User: How can a binder cover a patch of greasy side chains while also satisfying the polar groups and exposed backbone around it? That is the problem at this site on an EthD domain-containing protein from Alphaproteobacteria.

Target: MAVLTVLYPAAEGAKFDQAYYDATHIPLVKEAFTPTGLTGVQVLKGVSGGGDAPAPYVVIVNLTFRDVEALQASLAGPRAPEVMGDVPRFTDITPILQISLAS

Starting minibinder, 90 residues: SRKLSLREMIEYLRRFIGKYRREFPFIRRLFERFVRALERGGRLTQEISDDFIRALEEERRKLRSPKRRRFFQLFIQVMRVLLALPRLQQ

The two are predicted to dock like this:
Amino acid sequence: MAVLTVLYPAAEGAKFDQAYYDATHIPLVKEAFTPTGLTGVQVLKGVSGGGDAPAPYVVIVNLTFRDVEALQASLAGPRAPEVMGDVPRFTDITPILQISLAS
Amino acid sequence: SRKLSLREMIEYLRRFIGKYRREFPFIRRLFERFVRALERGGRLTQEISDDFIRALEEERRKLRSPKRRRFFQLFIQVMRVLLALPRLQQ
Repeated sequence: MAVLTVLYPAAEGAKFDQAYYDATHIPLVKEAFTPTGLTGVQVLKGVSGGGDAPAPYVVIVNLTFRDVEALQASLAGPRAPEVMGDVPRFTDITPILQISLAS
Repeated sequence: SRKLSLREMIEYLRRFIGKYRREFPFIRRLFERFVRALERGGRLTQEISDDFIRALEEERRKLRSPKRRRFFQLFIQVMRVLLALPRLQQ
């Protein structure tokens, strides 16, 4: 199985509308990518970087796909532009994307 | 899981960039240059991938609108992922 991790770095003055993300964006992601093999969504909300350190990321989300082919079909798929175009509605943060394989 | 051929990868990428050709018409020219490099080399190499990404980054820097620059930065990040996936299927 393949995981696309999307990390939203914390930064001074950065905006992240958590309510919109939870109520609108994540449901859109599920609707768009489940038909092309999205099997799991795990949203991790930043609370701490350890000790007194602030969390380095506001949100980390793990999008789990059946395999690499499913991940590719979703990102190059017909609804990917809707998902990407929705990002400015909840944040001005440029996310970091990481591909991982689960053993 | 079935491994994608070079032709199939090109077609997926062509479909992806085609969705943005109205907003970012320069992408098609850069993509066709990338396709020609792939066809000459017969496979996707890190050098070919890096050259395409570098060309996209050069165009991003020319965009005057902060909103358009941020969106195109996201587009480039997704393109990096799409270009990495064929090597993971090896």

Reply: The starting binder lays helix 4 across target L75, M84, L97 and I99, with helix 1 alongside near target A76 and P81. An early loop reaches the polar target residues E69 and Q72. All structures and binding changes here are computed predictions, with nothing measured in a lab.

User: What happens with the binder swaps K19->G + F71->M?

Reply: The pair is predicted to be harmless but no gain, so the starting design stays. In helix 1, glycine gives up lysine's contact with target P78 and only grazes target P81. In helix 4, methionine keeps target M84 and adds target G85 and P88. A loss and a gain may be cancelling.

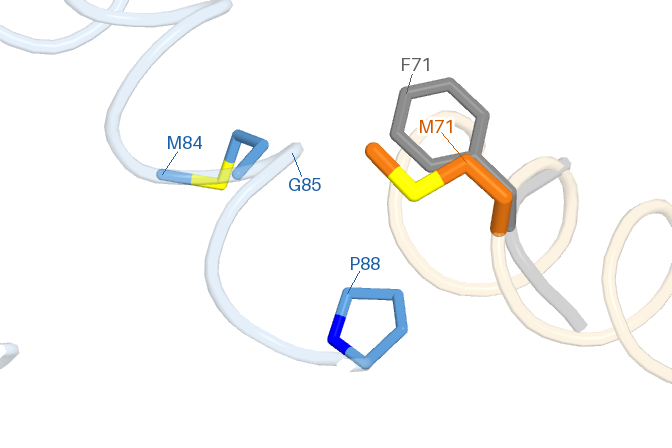
F71->M beside target M84, G85 and P88, with the old side chain gray, the new one orange and target residues blue. Each close-up shows one of several predicted models, with close polar atoms joined by dashes; the text follows the consensus of the predictions, so the two can differ.

User: And K19->Q alone?

Reply: This swap is predicted to be helpful and gives the best design so far. Lysine rested against target P78 and P81. Glutamine keeps the latter contact and hydrogen-bonds to the backbone of target G77, so its neutral amide plausibly suits this exposed loop.

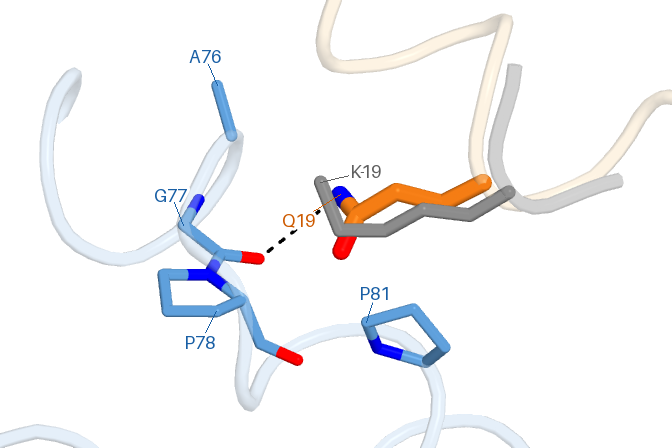
K19->Q with target A76, G77, P78 and P81.

User: With Q19 in place, what does Q73->H do in helix 4?

Reply: It is predicted to be harmless, and is not kept. Histidine lies against target T94 just as glutamine did, apparently trading one polar side chain for an equivalent one.

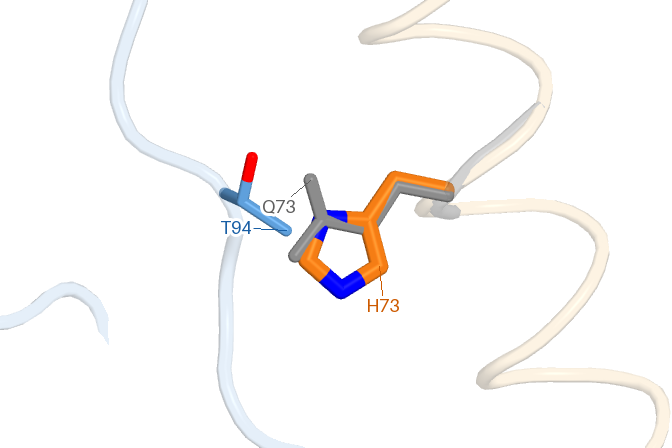
Q73->H with target T94.

User: What about Q73->E + Q77->I, both in that helix?

Reply: The prediction is neutral, leaving the best design so far unchanged. Glutamate adds a hydrogen bond to the existing contact with target T94, while isoleucine keeps target L97 and also reaches target P95. Binder R70 gains a bond to the backbone of target I93. These extra contacts bring no evident benefit.

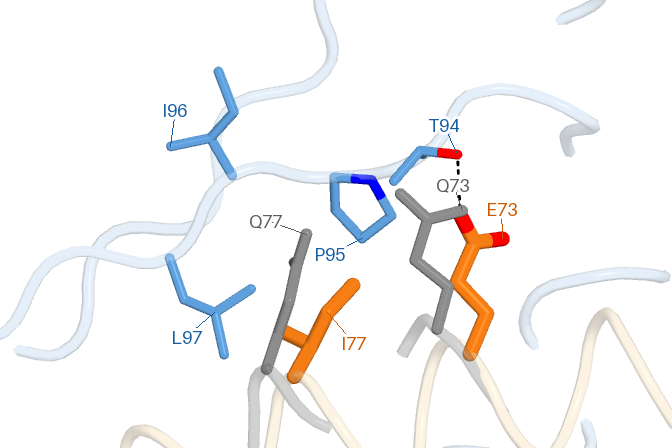
Q73->E + Q77->I with target T94, P95, I96 and L97.

User: How does F75->V + Q77->N fare, also in helix 4?

Reply: Together they are predicted to be helpful, and both carry forward. Valine settles against target M84, which phenylalanine only brushed. Asparagine, one carbon shorter than glutamine, stays on target L97 and hydrogen-bonds to the backbone of target P95. Binder V78 also gains target L97. Smaller side chains may seat the helix better, though neither swap can be credited alone.

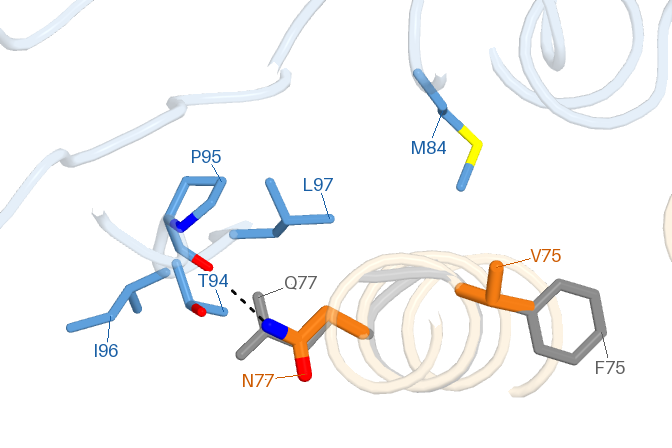
F75->V + Q77->N with target M84, T94, P95, I96 and L97.

User: What about L4->M in the binder's early loop?

Reply: It is predicted to be harmless, with no advantage, so leucine stays. Both side chains merely skim target Q72, which presumably offers little to either hydrophobic group.

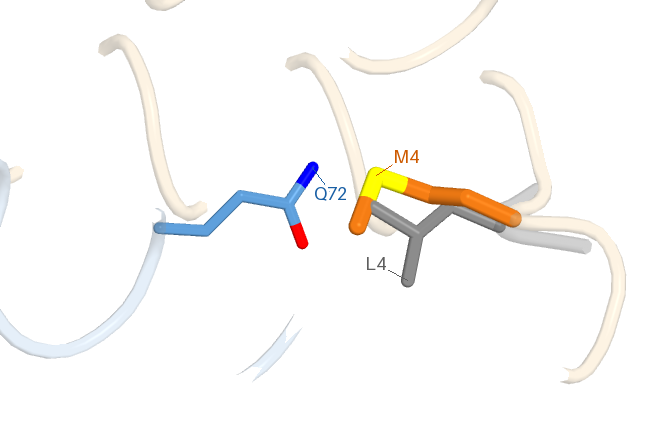
Binder L4->M with target Q72.

User: And Y20->F in helix 1?

Reply: Harmless is the prediction, and the variant is set aside. Either ring meets target P81 and M84, suggesting that tyrosine's hydroxyl contributes little. Nearby, binder F16 picks up contact with target M84.

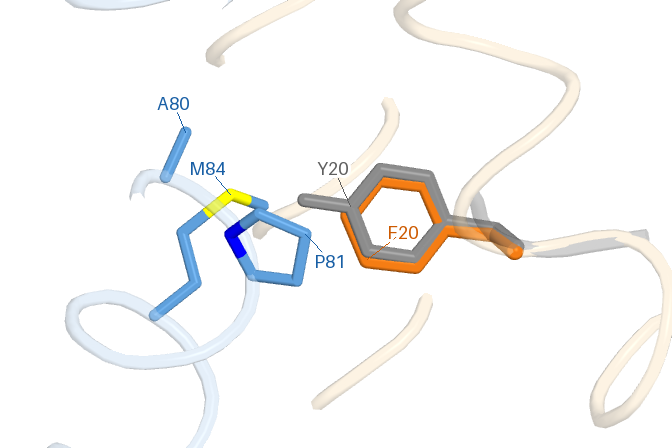
Y20->F with target A80, P81 and M84.

User: What comes of F71->M + A84->K in helix 4?

Reply: This variant is predicted to be harmful and is dropped. Methionine touches target M84 and G85, as phenylalanine did. Alanine only grazed target I99, and lysine finds no lasting partner. Such small contact changes do not explain the loss or show which swap causes it.

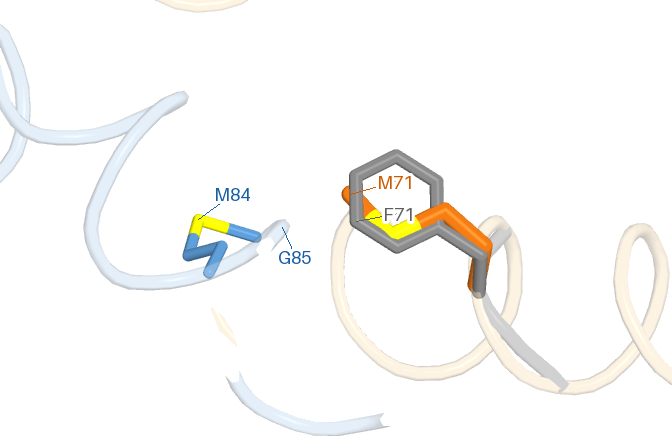
F71->M with target M84 and G85.

User: How about L4->Y + V78->Y, in the binder's loop and helix 4?

Reply: They are predicted to be harmless overall, and neither is adopted. The loop tyrosine hydrogen-bonds to target Q72, which leucine hardly reached, and binder R2 gains a salt bridge to target E69. Binder Y78 covers target L75, M84 and L97, as valine did, but binder L85 loses target L71 and I99. Polar gains may be offset by poorer hydrophobic packing.

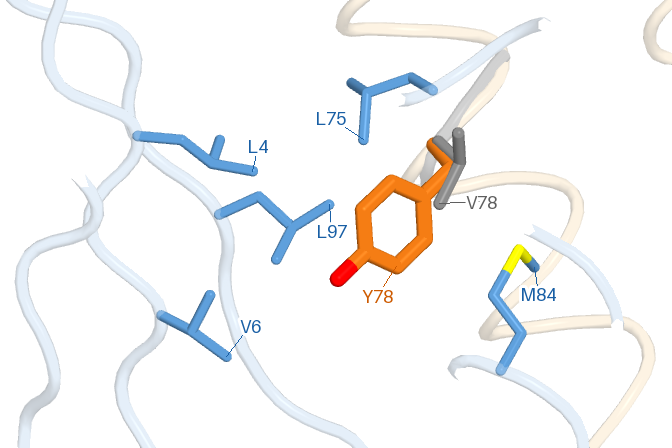
V78->Y with target L4, V6, L75, M84 and L97.

User: What does Y12->S + V81->H do, in helices 1 and 4?

Reply: The combination is predicted to be harmful, so it is discarded. Serine retains tyrosine's contact with target Q72 but loses target A76. Valine nestled among target L4, L75, L97 and I99. Histidine leaves the first two, touching target Q98 and bonding to the backbone of target L97. A polar ring probably fits that greasy pocket poorly, though this variant cannot separate the swaps.

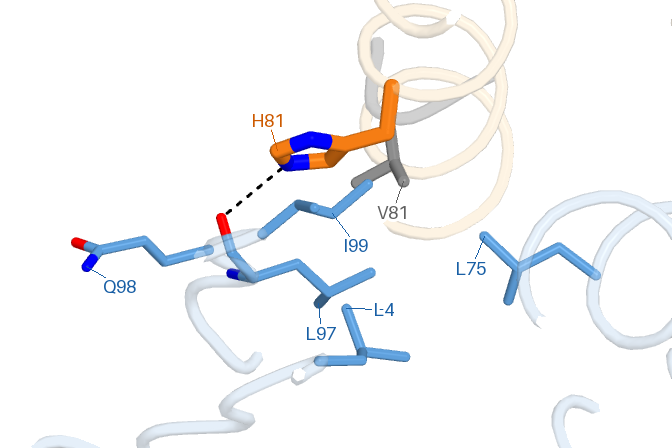
V81->H with target L4, L75, L97, Q98 and I99.

User: And Y12->S + Y20->F?

Reply: This pairing is predicted to be helpful and becomes the best design so far. Serine again keeps only target Q72, and phenylalanine preserves the ring contacts with target P81 and M84. Binder R2 forms a salt bridge with target E69, and binder L4 gains target V68 and E69, although binder F16, V78 and L82 lose some packing.

Since Y20->F alone was neutral, the benefit seems to need serine, by itself or in combination. Removing the bulky tyrosine at binder position 12 may let the loop approach the target.

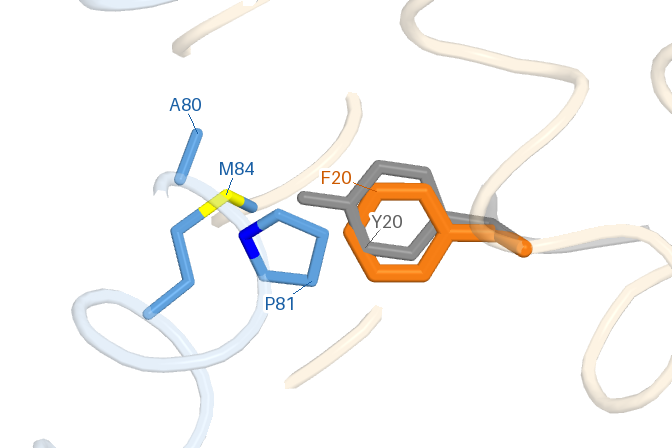
Y20->F with target A80, P81 and M84.

User: Building on that, what about F71->M + A84->V?

Reply: It is predicted to be harmful and is not retained. Methionine trades target M84 and G85 for target P88, while valine, like alanine, scarcely reaches target I99. Binder L4 also loses target V68 and E69. Those losses may matter, but F71->M was tolerated alongside K19->G, so methionine cannot simply take the blame.

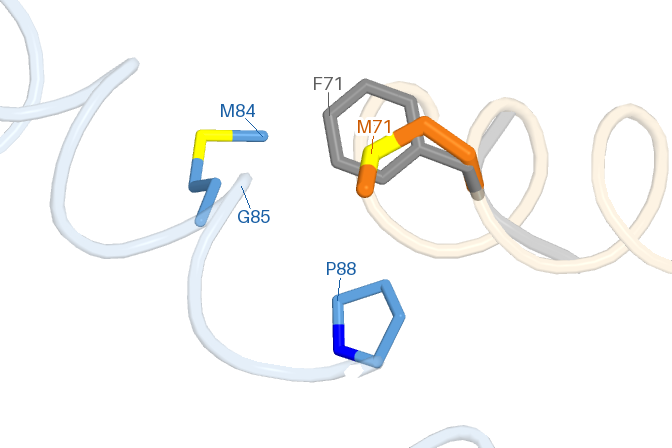
F71->M with target M84, G85 and P88.

User: How does R15->M + Q89->W turn out, in helices 1 and 4?

Reply: Harmful, according to the prediction, so neither swap stays. Binder position 15 has only a glancing contact with target A76 either way. Tryptophan keeps glutamine's contact with target V68 and adds target E69, while binder L4 loses both. The large ring may displace the loop, though losing arginine's charge could also count.

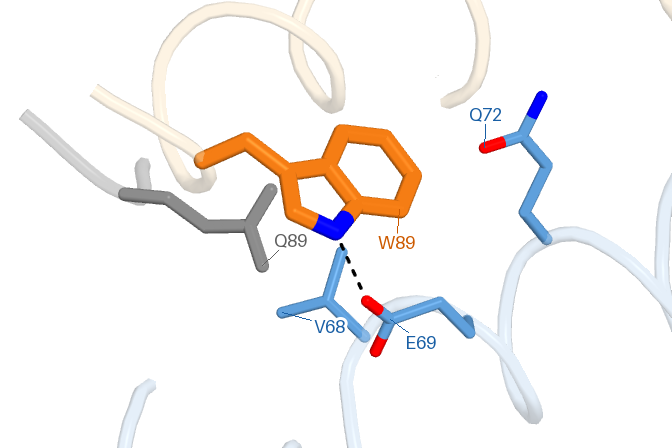
Q89->W with target V68, E69 and Q72.

User: What about V81->L alone?

Reply: The swap is predicted to be harmful, and valine remains. Leucine still meets target L75, L97 and I99 but loses target L4. Farther along the helix, binder L85 loses target L71, and binder L88 loses target I99. Both side chains are hydrophobic, so size or branching is the likely problem.

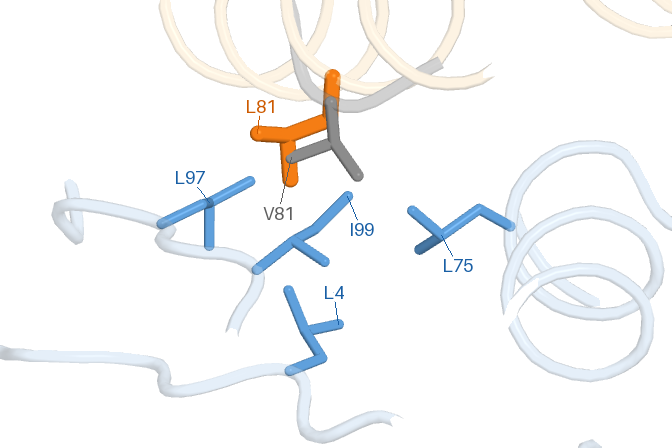
V81->L with target L4, L75, L97 and I99.

User: And V81->Y?

Reply: That is predicted to be very harmful, and it is rejected. Like histidine, tyrosine abandons target L4 and L75, touches target Q98 and bonds to the backbone of target L97. The binder's loop also loses its hold on target V68 and E69. The ring appears too large for valine's pocket, and a hydrogen bond does not seem to compensate.

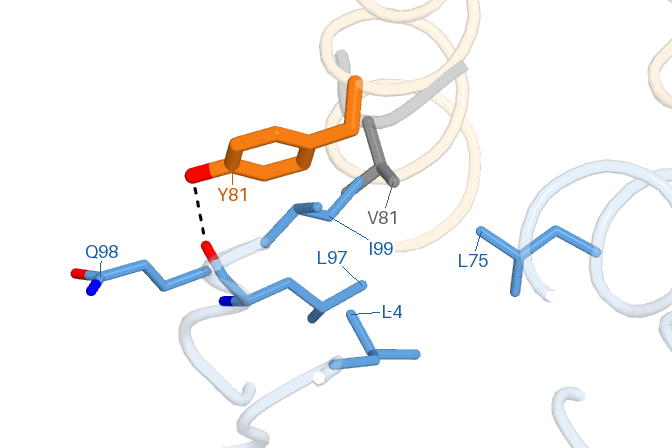
V81->Y with target L4, L75, L97, Q98 and I99.

User: What happens with Q19->K + V78->E?

Reply: The variant is predicted to be strongly harmful and goes no further. Lysine keeps glutamine's contacts with target G77 and P81 and adds a bond to the backbone of target A76. Glutamate keeps valine's contact with target M84 but loses target L75. Burying a charge on this oily surface is probably costly, but the variant also reverses a helpful swap, so both may contribute.

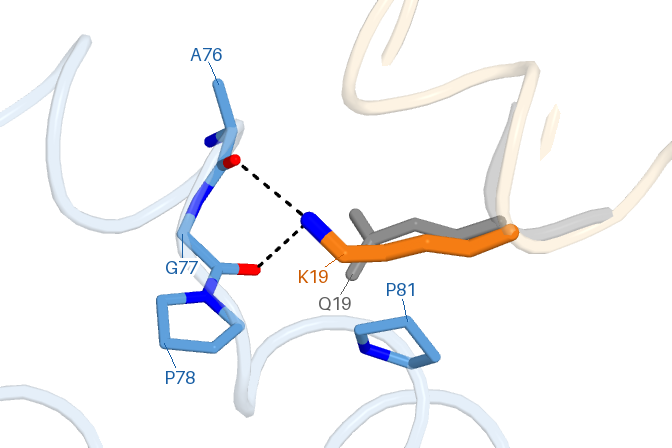
Q19->K with target A76, G77, P78 and P81.

User: How about Q19->V + L85->V?

Reply: These swaps are predicted to be harmful together, and both are left out. Binder V19 still touches target P81, but its side chain cannot hydrogen-bond to target G77. In helix 4, the shorter V85 keeps target V68 and Q72 but no longer reaches target L71 and I99. The binder's loop loses contacts too. Either swap could account for the decline.

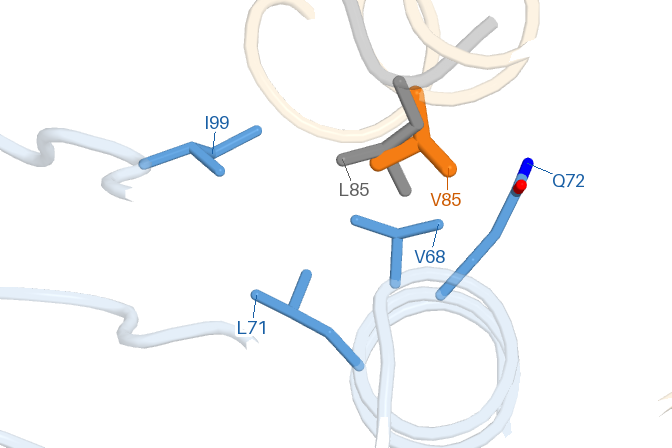
L85->V with target V68, L71, Q72 and I99.

User: And R2->K + R70->H, in the loop and helix 4?

Reply: This is predicted to be harmful, so both arginines stay. Lysine hardly meets target E69, where arginine made a salt bridge. Binder R70 leaned on target D92, whereas histidine contacts target D92, I93 and T94 and hydrogen-bonds to their backbone. The lost salt bridge may outweigh those gains, though neither swap is isolated.

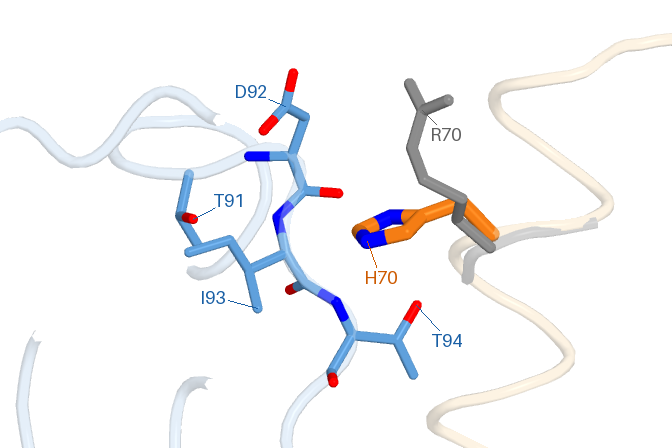
R70->H with target T91, D92, I93 and T94.

User: Which design is best overall?

Reply: The one carrying Y12->S + K19->Q + Y20->F + F75->V + Q77->N. Its predicted binding is far better than the starting design's, and its interface is modelled with confidence.

Final sequence: SRKLSLREMIESLRRFIGQFRREFPFIRRLFERFVRALERGGRLTQEISDDFIRALEEERRKLRSPKRRRFFQLVINVMRVLLALPRLQQ

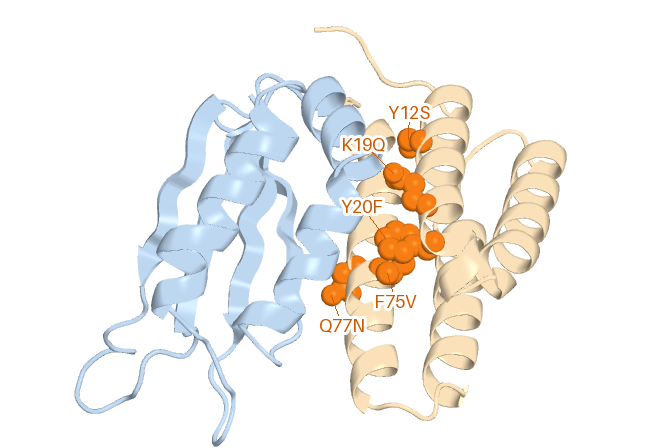
The final complex, with the target pale blue, the binder pale orange and side chains that differ from the start as orange spheres.

User: So what does this target want from a binder?

Reply: The predictions favor a closely fitted hydrophobic face on helix 4. Binder V81 sits among target L4, L75, L97 and I99, flanked by an uncharged V78 and by L85, which is long enough to reach target L71. Binder F16, F20, F71, L74 and V75 gather around target M84.

At the rim, they favor amides at binder positions 19 and 77, bonding to the backbone of target G77 and P95, and binder R2 paired with target E69. A small serine at binder position 12 is favored alongside F20.

They argue most clearly against enlarging binder V81. With less certainty, because the swaps came in pairs, they also disfavor a charge at binder position 78, shortening L85, enlarging A84, tryptophan at 89 and replacing R2. Extra hydrogen bonds are not predicted to pay when they come at the expense of the hydrophobic fit.